The target is a response regulatory domain-containing protein from unclassified Nitrospirota.

Target sequence: MLVAEDSLTGLKLIEKALADAGYETVTATDGEEADRKIRTEPLDAAIIDIVMPKKNGYQVCRELRKDPNYQYLPIIFISSKNEASDRIWGLRQGANEYLVKPFQMTDLVNTLRKYIPIS

Starting minibinder sequence: SLSKEEKIEIKWDEMEEMMDISDEIKTEESYKLVNEFNDLLHTYANKPLSPEEQKEVIEKMKKVREKLFKLYKEYLAQ

Co-folded model of the target and the binder:
């Protein structure tokens, strides 16, 4: 799956939690890199920070949902923005879930399992 | 008169339009303008602002949007 986060410390924490849960990860540190990798890598889901350099997470998600090939790709937003309006607008752009930082890594993994069954 | 929620919804509609324009232009300058508008919208929607501060944030949002439309017109003229 893709993890798009501009903080290297945050990226490493998420990568480790996902690896411990048995997931493989591809990483990005800005919205242009995230958009490119989502479209070129075989991904089962994307975890996208809303606040990133270049394209923000809202814009990445919005453009993916315009492409029928990515209409059903599971997208989880992560964000320090904790207002009800931020969540509503994130889901309006087509994301499946919205997690507020700081979150427990077990919550992230449990959220992903809703969309990526372990076979 | 429009409620605060209706004014915020109008600004979010403007944000969506700006994101679509920026995705067509694909320049770092256009992405920065979208992100600046987003930050201003978050402030307008969620911070306790005086009437004067609200007016200032709305004016800044208007100017950011105008800059993006100027870039868009230049892009279309190429």

All structures and binding effects described here were predicted by computation, and none were measured.

Step 1 applied W12->F, Y31->N, N38->Q and H42->D to the starting binder, and the result ranked far lower. No reliable complex was predicted, leaving only the old contacts to reason from. Binder W12 had rested against target Y58 and W89, Y31 against target E32, K54 and K55, and N38 against target Y58. H42 had hydrogen-bonded to target D86, so an aspartate there may have brought like charges together.

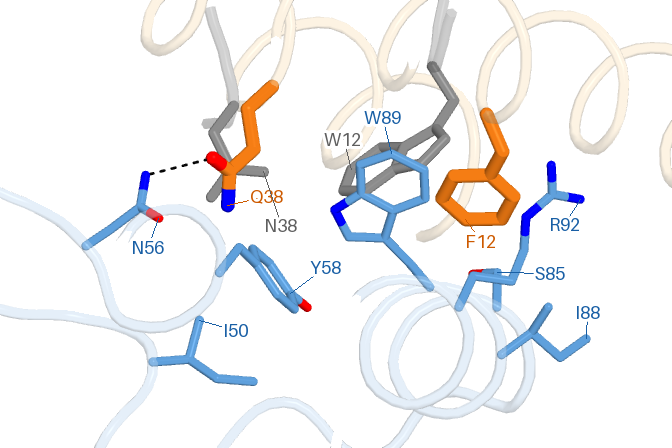
W12->F and N38->Q near target Y58 and W89, with old side chains in gray, new ones in orange and target residues in blue. Throughout, dashed lines are the polar contacts of just the one model drawn; the description keeps to bonds found in a majority of the models.

Step 2 tried E9->T, Y31->L, N38->F and N46->H, which came out far behind in the prediction, without a dependable binding pose. Threonine could not reproduce the salt bridge from binder E9 to target R92, nor leucine the hydrogen bond from Y31 to target E32. The bond from N46 to target S85 was also at risk. The edits' individual effects could not be separated.

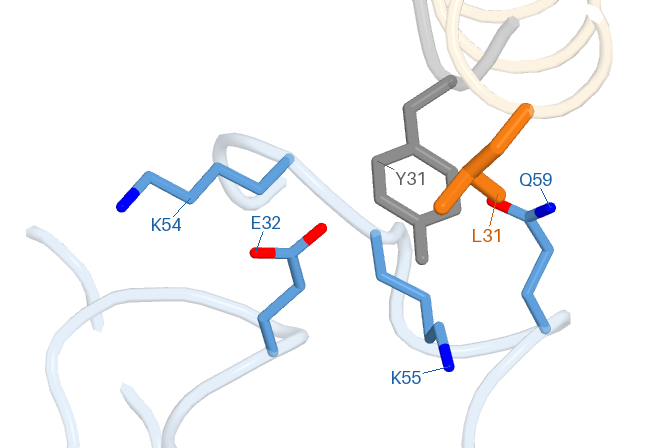
Y31->L beside target E32, K54, K55 and Q59.

With E9->W, W12->M, E16->W and N38->E in step 3, the modelled interface deteriorated sharply, and the binder's placement became uncertain. Binder E16 had formed salt bridges with target R62 and R92 and a hydrogen bond with Q93, while E9 also paired with R92. Replacing both acids with bulky, neutral tryptophans plausibly left these arginines short of partners.

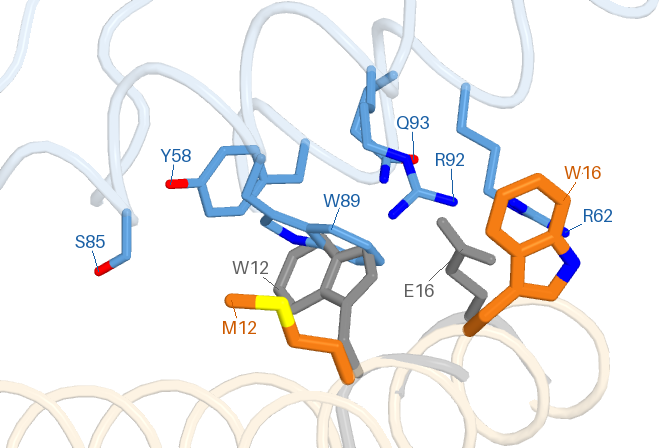
E16->W and W12->M near target Y58, R62, W89 and R92.

Step 4 combined N38->L and H42->R, and the design ranked higher. Binder L38 kept the contact with target Y58 and added N56, offering the aromatic ring a nonpolar neighbor. R42 still lay along target K81, but replaced histidine's hydrogen bond to D86 with a salt bridge and also hydrogen-bonded to S79. Either edit could have outweighed the losses elsewhere, which included the bonds from binder D23 to target K55 and from Y31 to target E32. This design became the parent.

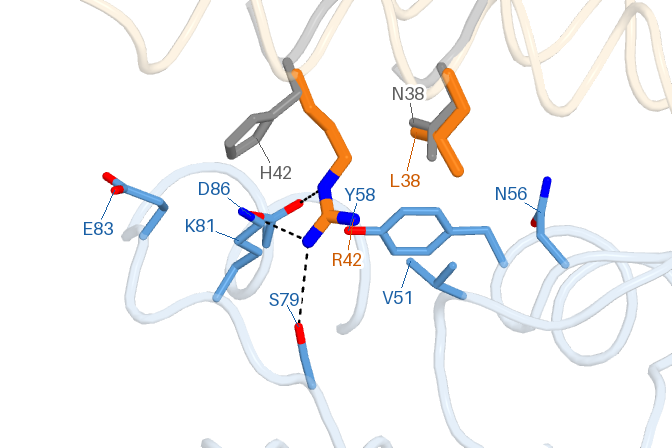
H42->R and N38->L among target N56, Y58, S79, K81 and D86.

In step 5, E9->D, W12->R, E16->N and Y31->R were together predicted to be highly damaging. Binder R12 left target Y58 and R92 and paired with D86, while R42 lost its own bridge to that aspartate, suggesting competition. N16 hydrogen-bonded to target R62 and Q93 but had no charge for salt bridges, and D9 made no lasting contact. R31 paired with target E32 and E63, though close to the positive K55. New salt bridges alone did not make a better design.

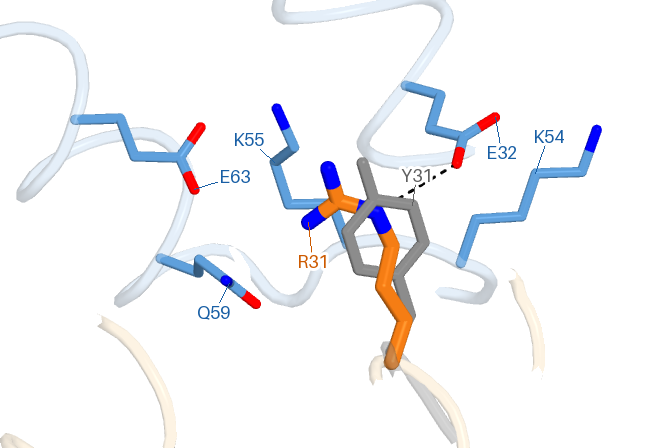
Y31->R near target E32, K55 and E63.

Step 6 introduced E9->K, M15->E, D23->N and E28->D, a set predicted to be tolerated, with about the same rank as the parent. Binder N23 removed a negative charge beside target E63, but K9 placed a positive one near target R92. E15 touched target W89, and D28 kept the bridge to target K54. Small gains and losses may have cancelled, and the parent was retained.

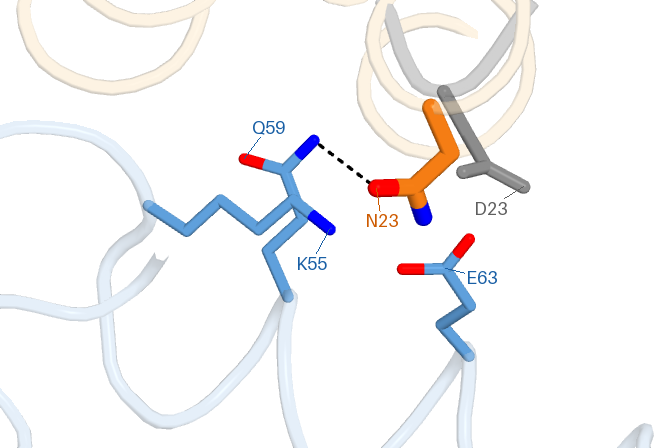
D23->N beside target K55, Q59 and E63.

The edits of step 7, M19->Y and R42->N, gave a design far inferior by the score, with no trustworthy pose. Binder M19 had fitted among target Y58, Q59 and R62, where a rigid ring might sit less easily than flexible methionine. Asparagine at 42, short and neutral, could not preserve the salt bridge to target D86.

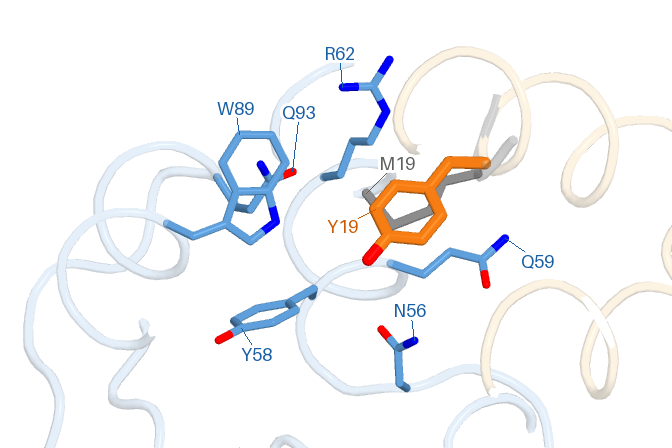
M19->Y among target Y58, Q59 and R62.

Step 8 made Y31->W, L38->I, R42->N and N46->G and ranked much lower. The prediction could not place this binder with confidence. Besides giving up the charge that paired with target D86, it removed the side chain that met target E83 and S85, substituting glycine, which tends to destabilize helices. The changes of shape at binder positions 31 and 38 could not be judged separately.

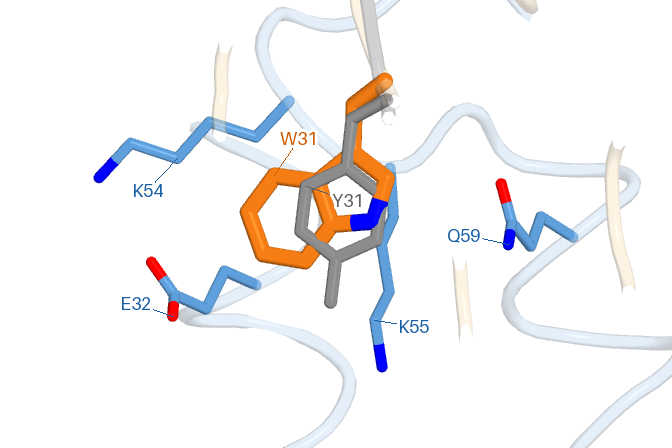
Y31->W near target E32, K54 and K55.

For step 9 the edits were E28->S and Y31->M, and the modelled interface deteriorated badly, leaving no convincing arrangement of the chains. Both affected the same patch: binder E28 had bridged to target K54, and Y31 had lain against target E32, K54 and K55. Losing the acid and the broad ring together may have cost more than was gained by removing the repulsion between E28 and target E32.

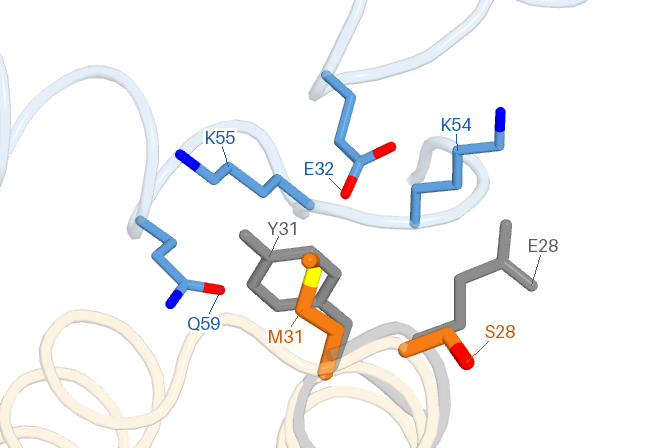
Y31->M and E28->S beside target E32, K54 and K55.

D13->E, M15->Y, E16->K and Y31->T, tested in step 10, came out far behind in the prediction. No credible pose emerged, but lysine at binder position 16 would have put a positive charge between target R62 and R92, where glutamate had attracted both. Threonine at 31 also offered much less surface to the target's K54 and K55.

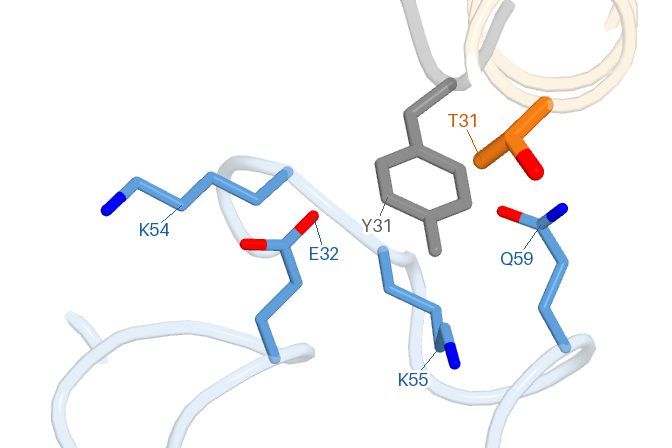
Y31->T near target E32, K54 and K55.

Step 11 paired M19->S with V34->R, a combination predicted to be severely damaging. The binding geometry was unresolved. Serine was probably too small to fill methionine's place among target Y58, Q59 and R62. Binder V34 had only grazed target N56 and Q59, and a long, charged side chain may have been hard to accommodate there.

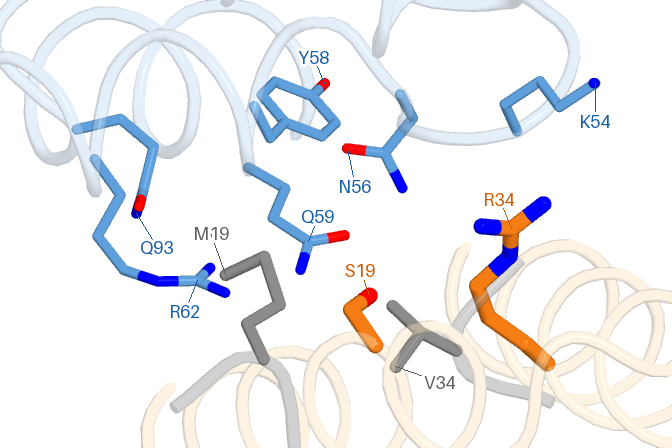
M19->S and V34->R near target N56, Y58, Q59 and R62.

Step 12 brought E16->F, D20->E, L38->V and R42->K, and the design was markedly inferior by the score, again lacking a reliable pose. Phenylalanine removed the charge that binder E16 had offered target R62 and R92. The other edits kept their chemical class but altered reach, which may have mattered for D20 against target R62 and K66, L38 against target Y58, and R42 against target D86.

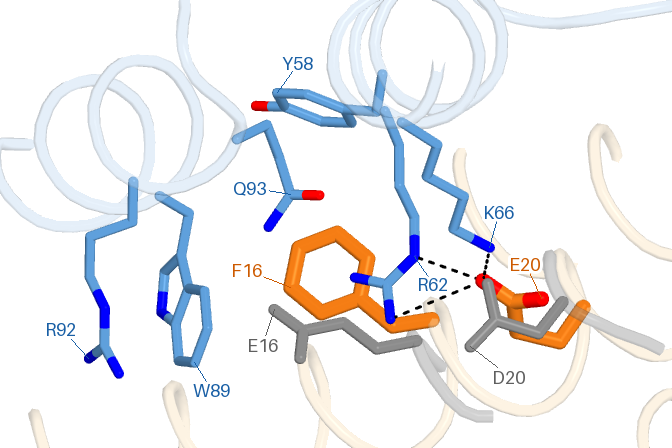
E16->F and D20->E near target R62, K66 and R92.

After W12->Y, D13->K, Y31->N and E56->K in step 13, the binder ranked far lower and had no well-defined position on the target. The edits reduced the surface presented to target W89 and to K54 and K55, and reversed a charge paired with target R92. Binder E56, in the third helix, had made no persistent target contact. Which change mattered most remained unknown.

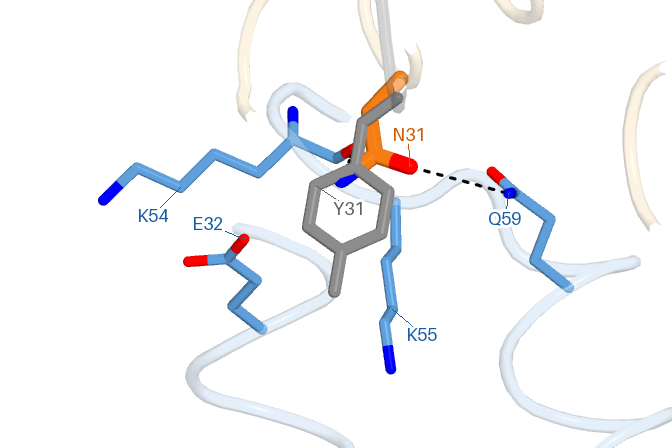
Y31->N beside target E32, K54 and K55.

Step 14 tested E16->D, D20->E, N35->S and N46->H. The modelled interface deteriorated greatly, and no pose could be trusted. These substitutions looked mild, but polar contacts depend on distance and direction. A shorter acid at binder position 16 might not span target R62, R92 and Q93, and serine might fall short of the hydrogen bonds N35 had made to target N56 and the backbone of K54.

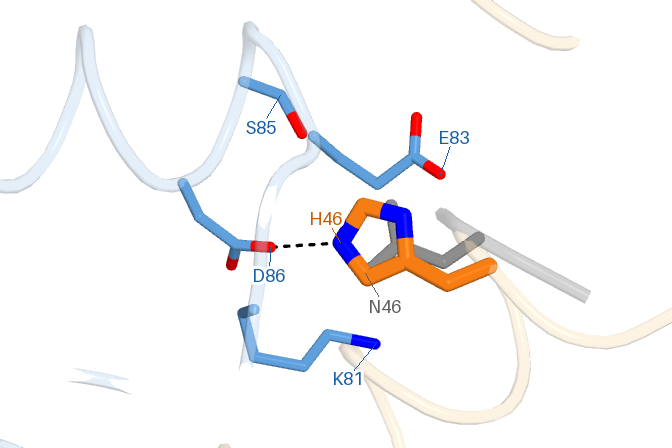
N46->H near target E83, S85 and D86.

In step 15, W12->M, M15->A, D23->N and D39->E came out ahead in the prediction. Binder M12 kept contact with target W89 and R92 while giving up Y58, and A15 had no steady partner. N23 hydrogen-bonded to target Q59 and E63, replacing a repulsion. E39 formed a salt bridge to target K81, which the shorter D39 had not held in the parent. These polar gains were a plausible explanation, although D23->N had also been in the neutral step 6. All four edits were carried into the new parent.

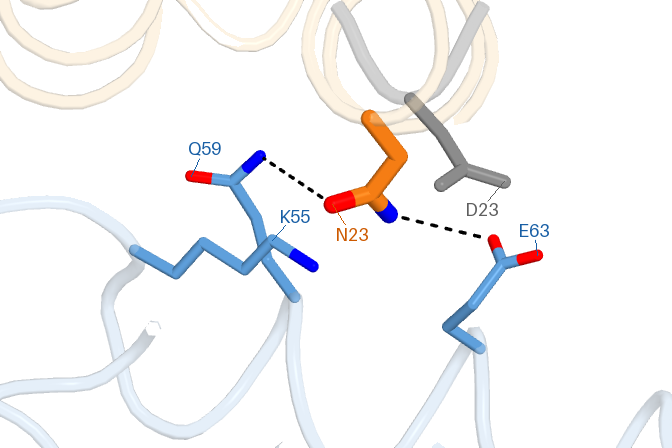
D23->N near target Q59 and E63.

Step 16 applied E9->W, M19->Y, N23->H and R42->N, and the result ranked far below that parent, with its docking uncertain. It gave up the charges with which binder E9 and R42 had met target R92 and D86. Rings at 19 and 23 may also have crowded target Q59 and disturbed the newly acquired hydrogen bonds.

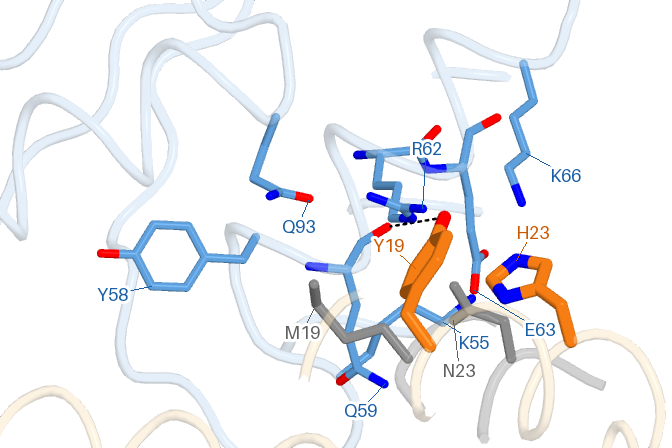
M19->Y and N23->H near target Y58, Q59, R62 and E63.

The set in step 17, E9->R, D13->G, N35->F and L41->F, was predicted to be strongly damaging. None of the new residues held a steady target contact. The salt bridges from binder positions 9 and 13 to target R92 vanished, as did the hydrogen bond from 35 to target N56 and the contact between 41 and target W89. Binder A15, E16 and M19 now touched W89, evidently without making up the difference.

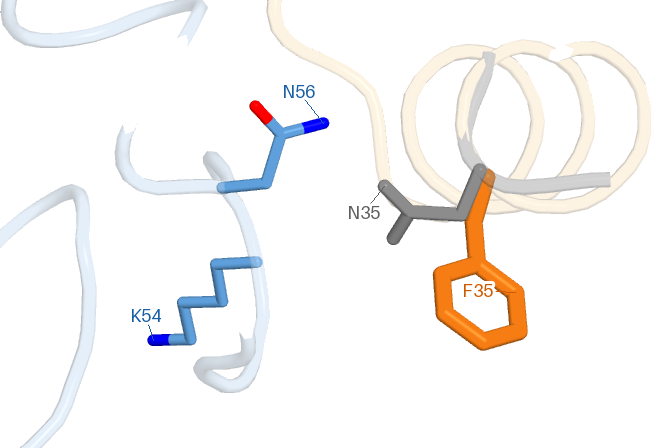
N35->F beside target K54 and N56.

Step 18 introduced D13->K, K26->G, A45->I and V64->I, and the design was superior by the score. The edited residues' contacts did not explain this. Binder K13 lost the bridge to target R92, I45 left target W89 and only brushed S85, G26 remained marginal, and I64 stayed off the interface. Elsewhere, binder A15 and E16 gained contact with target W89 and M19 regained a backbone hydrogen bond to target Q59, while E16 lost its bridge to target R62 and L41 left W89. The binder may have settled slightly differently. It became the parent.

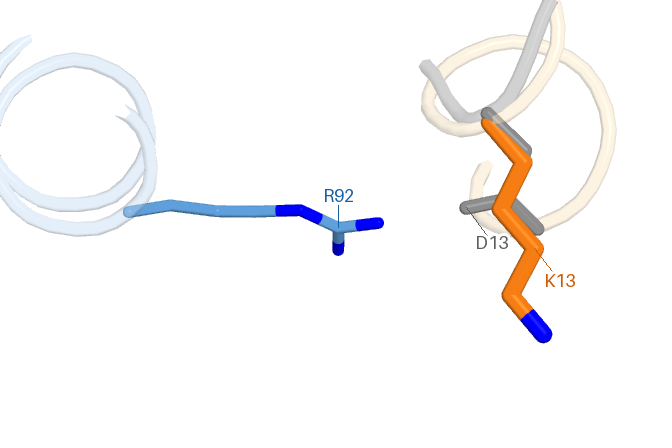
D13->K beside target R92.

With M12->Q, E16->L, E39->K and I45->R in step 19, the design fell far behind in the prediction. Binder L16 still touched target R62 and W89 but lost the bonds to R92 and Q93. Q12 and E9 also lost their hold on target R92, and K39 no longer paired with target K81. R45 gained bonds to target S85 and D86, which apparently could not compensate. The parent was kept.

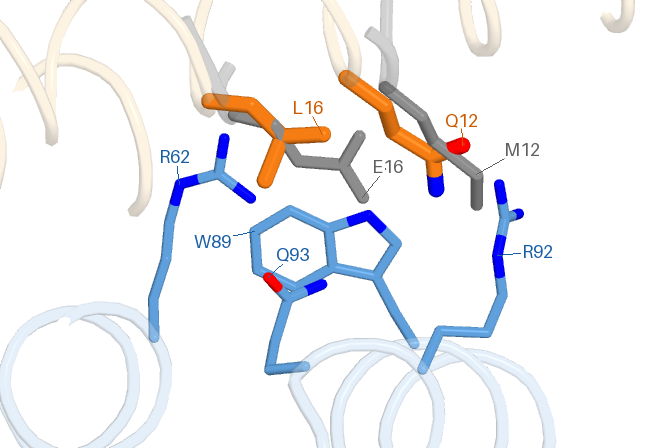
E16->L and M12->Q near target R62, W89, R92 and Q93.

The best design overall was that of step 18, which accumulated the edits of steps 4, 15 and 18. It ranked far higher than the start, and its interface was predicted with confidence.

Final binder sequence: SLSKEEKIEIKMKEAEEMMDISNEIGTEESYKLVNEFLELLRTYINKPLSPEEQKEVIEKMKKIREKLFKLYKEYLAQ

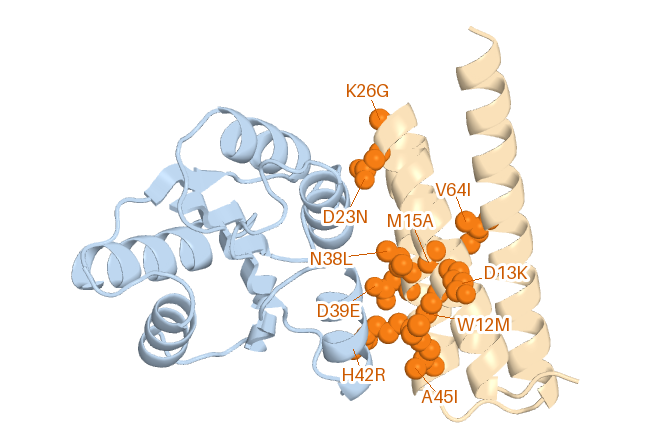
The final complex, with the target in pale blue, the binder in pale orange and side chains differing from the start as orange spheres.

The predictions favored a binder that covered target Y58 and W89 with nonpolar side chains and surrounded them with matched charges and hydrogen bonds. Since edits always came in groups, the preference at each position was an inference.

On the binder's first helix, they favored methionine at 19 against target Y58, Q59, R62 and W89, and glutamate at 16 facing target R92 and Q93. Methionine served at 12, so tryptophan was not required. E9 and D20 supplied acids for target R92 and for R62 and K66, respectively, whereas the acid at 13 was dispensable. Neutral asparagine suited position 23, beside target Q59 and E63.

On the second helix, they favored tyrosine at 31 against target E32, K54 and K55, leucine at 38 against target Y58 and W89, glutamate at 39 for target K81, and arginine at 42 for target D86. Asparagines at 35 and 46 provided hydrogen bonds to target N56 and S85.

The changes to avoid, by these predictions, were replacing binder E16, M19, Y31 or R42, since every set that did so ranked far lower, even with chemically similar residues. Adding a salt bridge while sacrificing established contacts was also disfavored.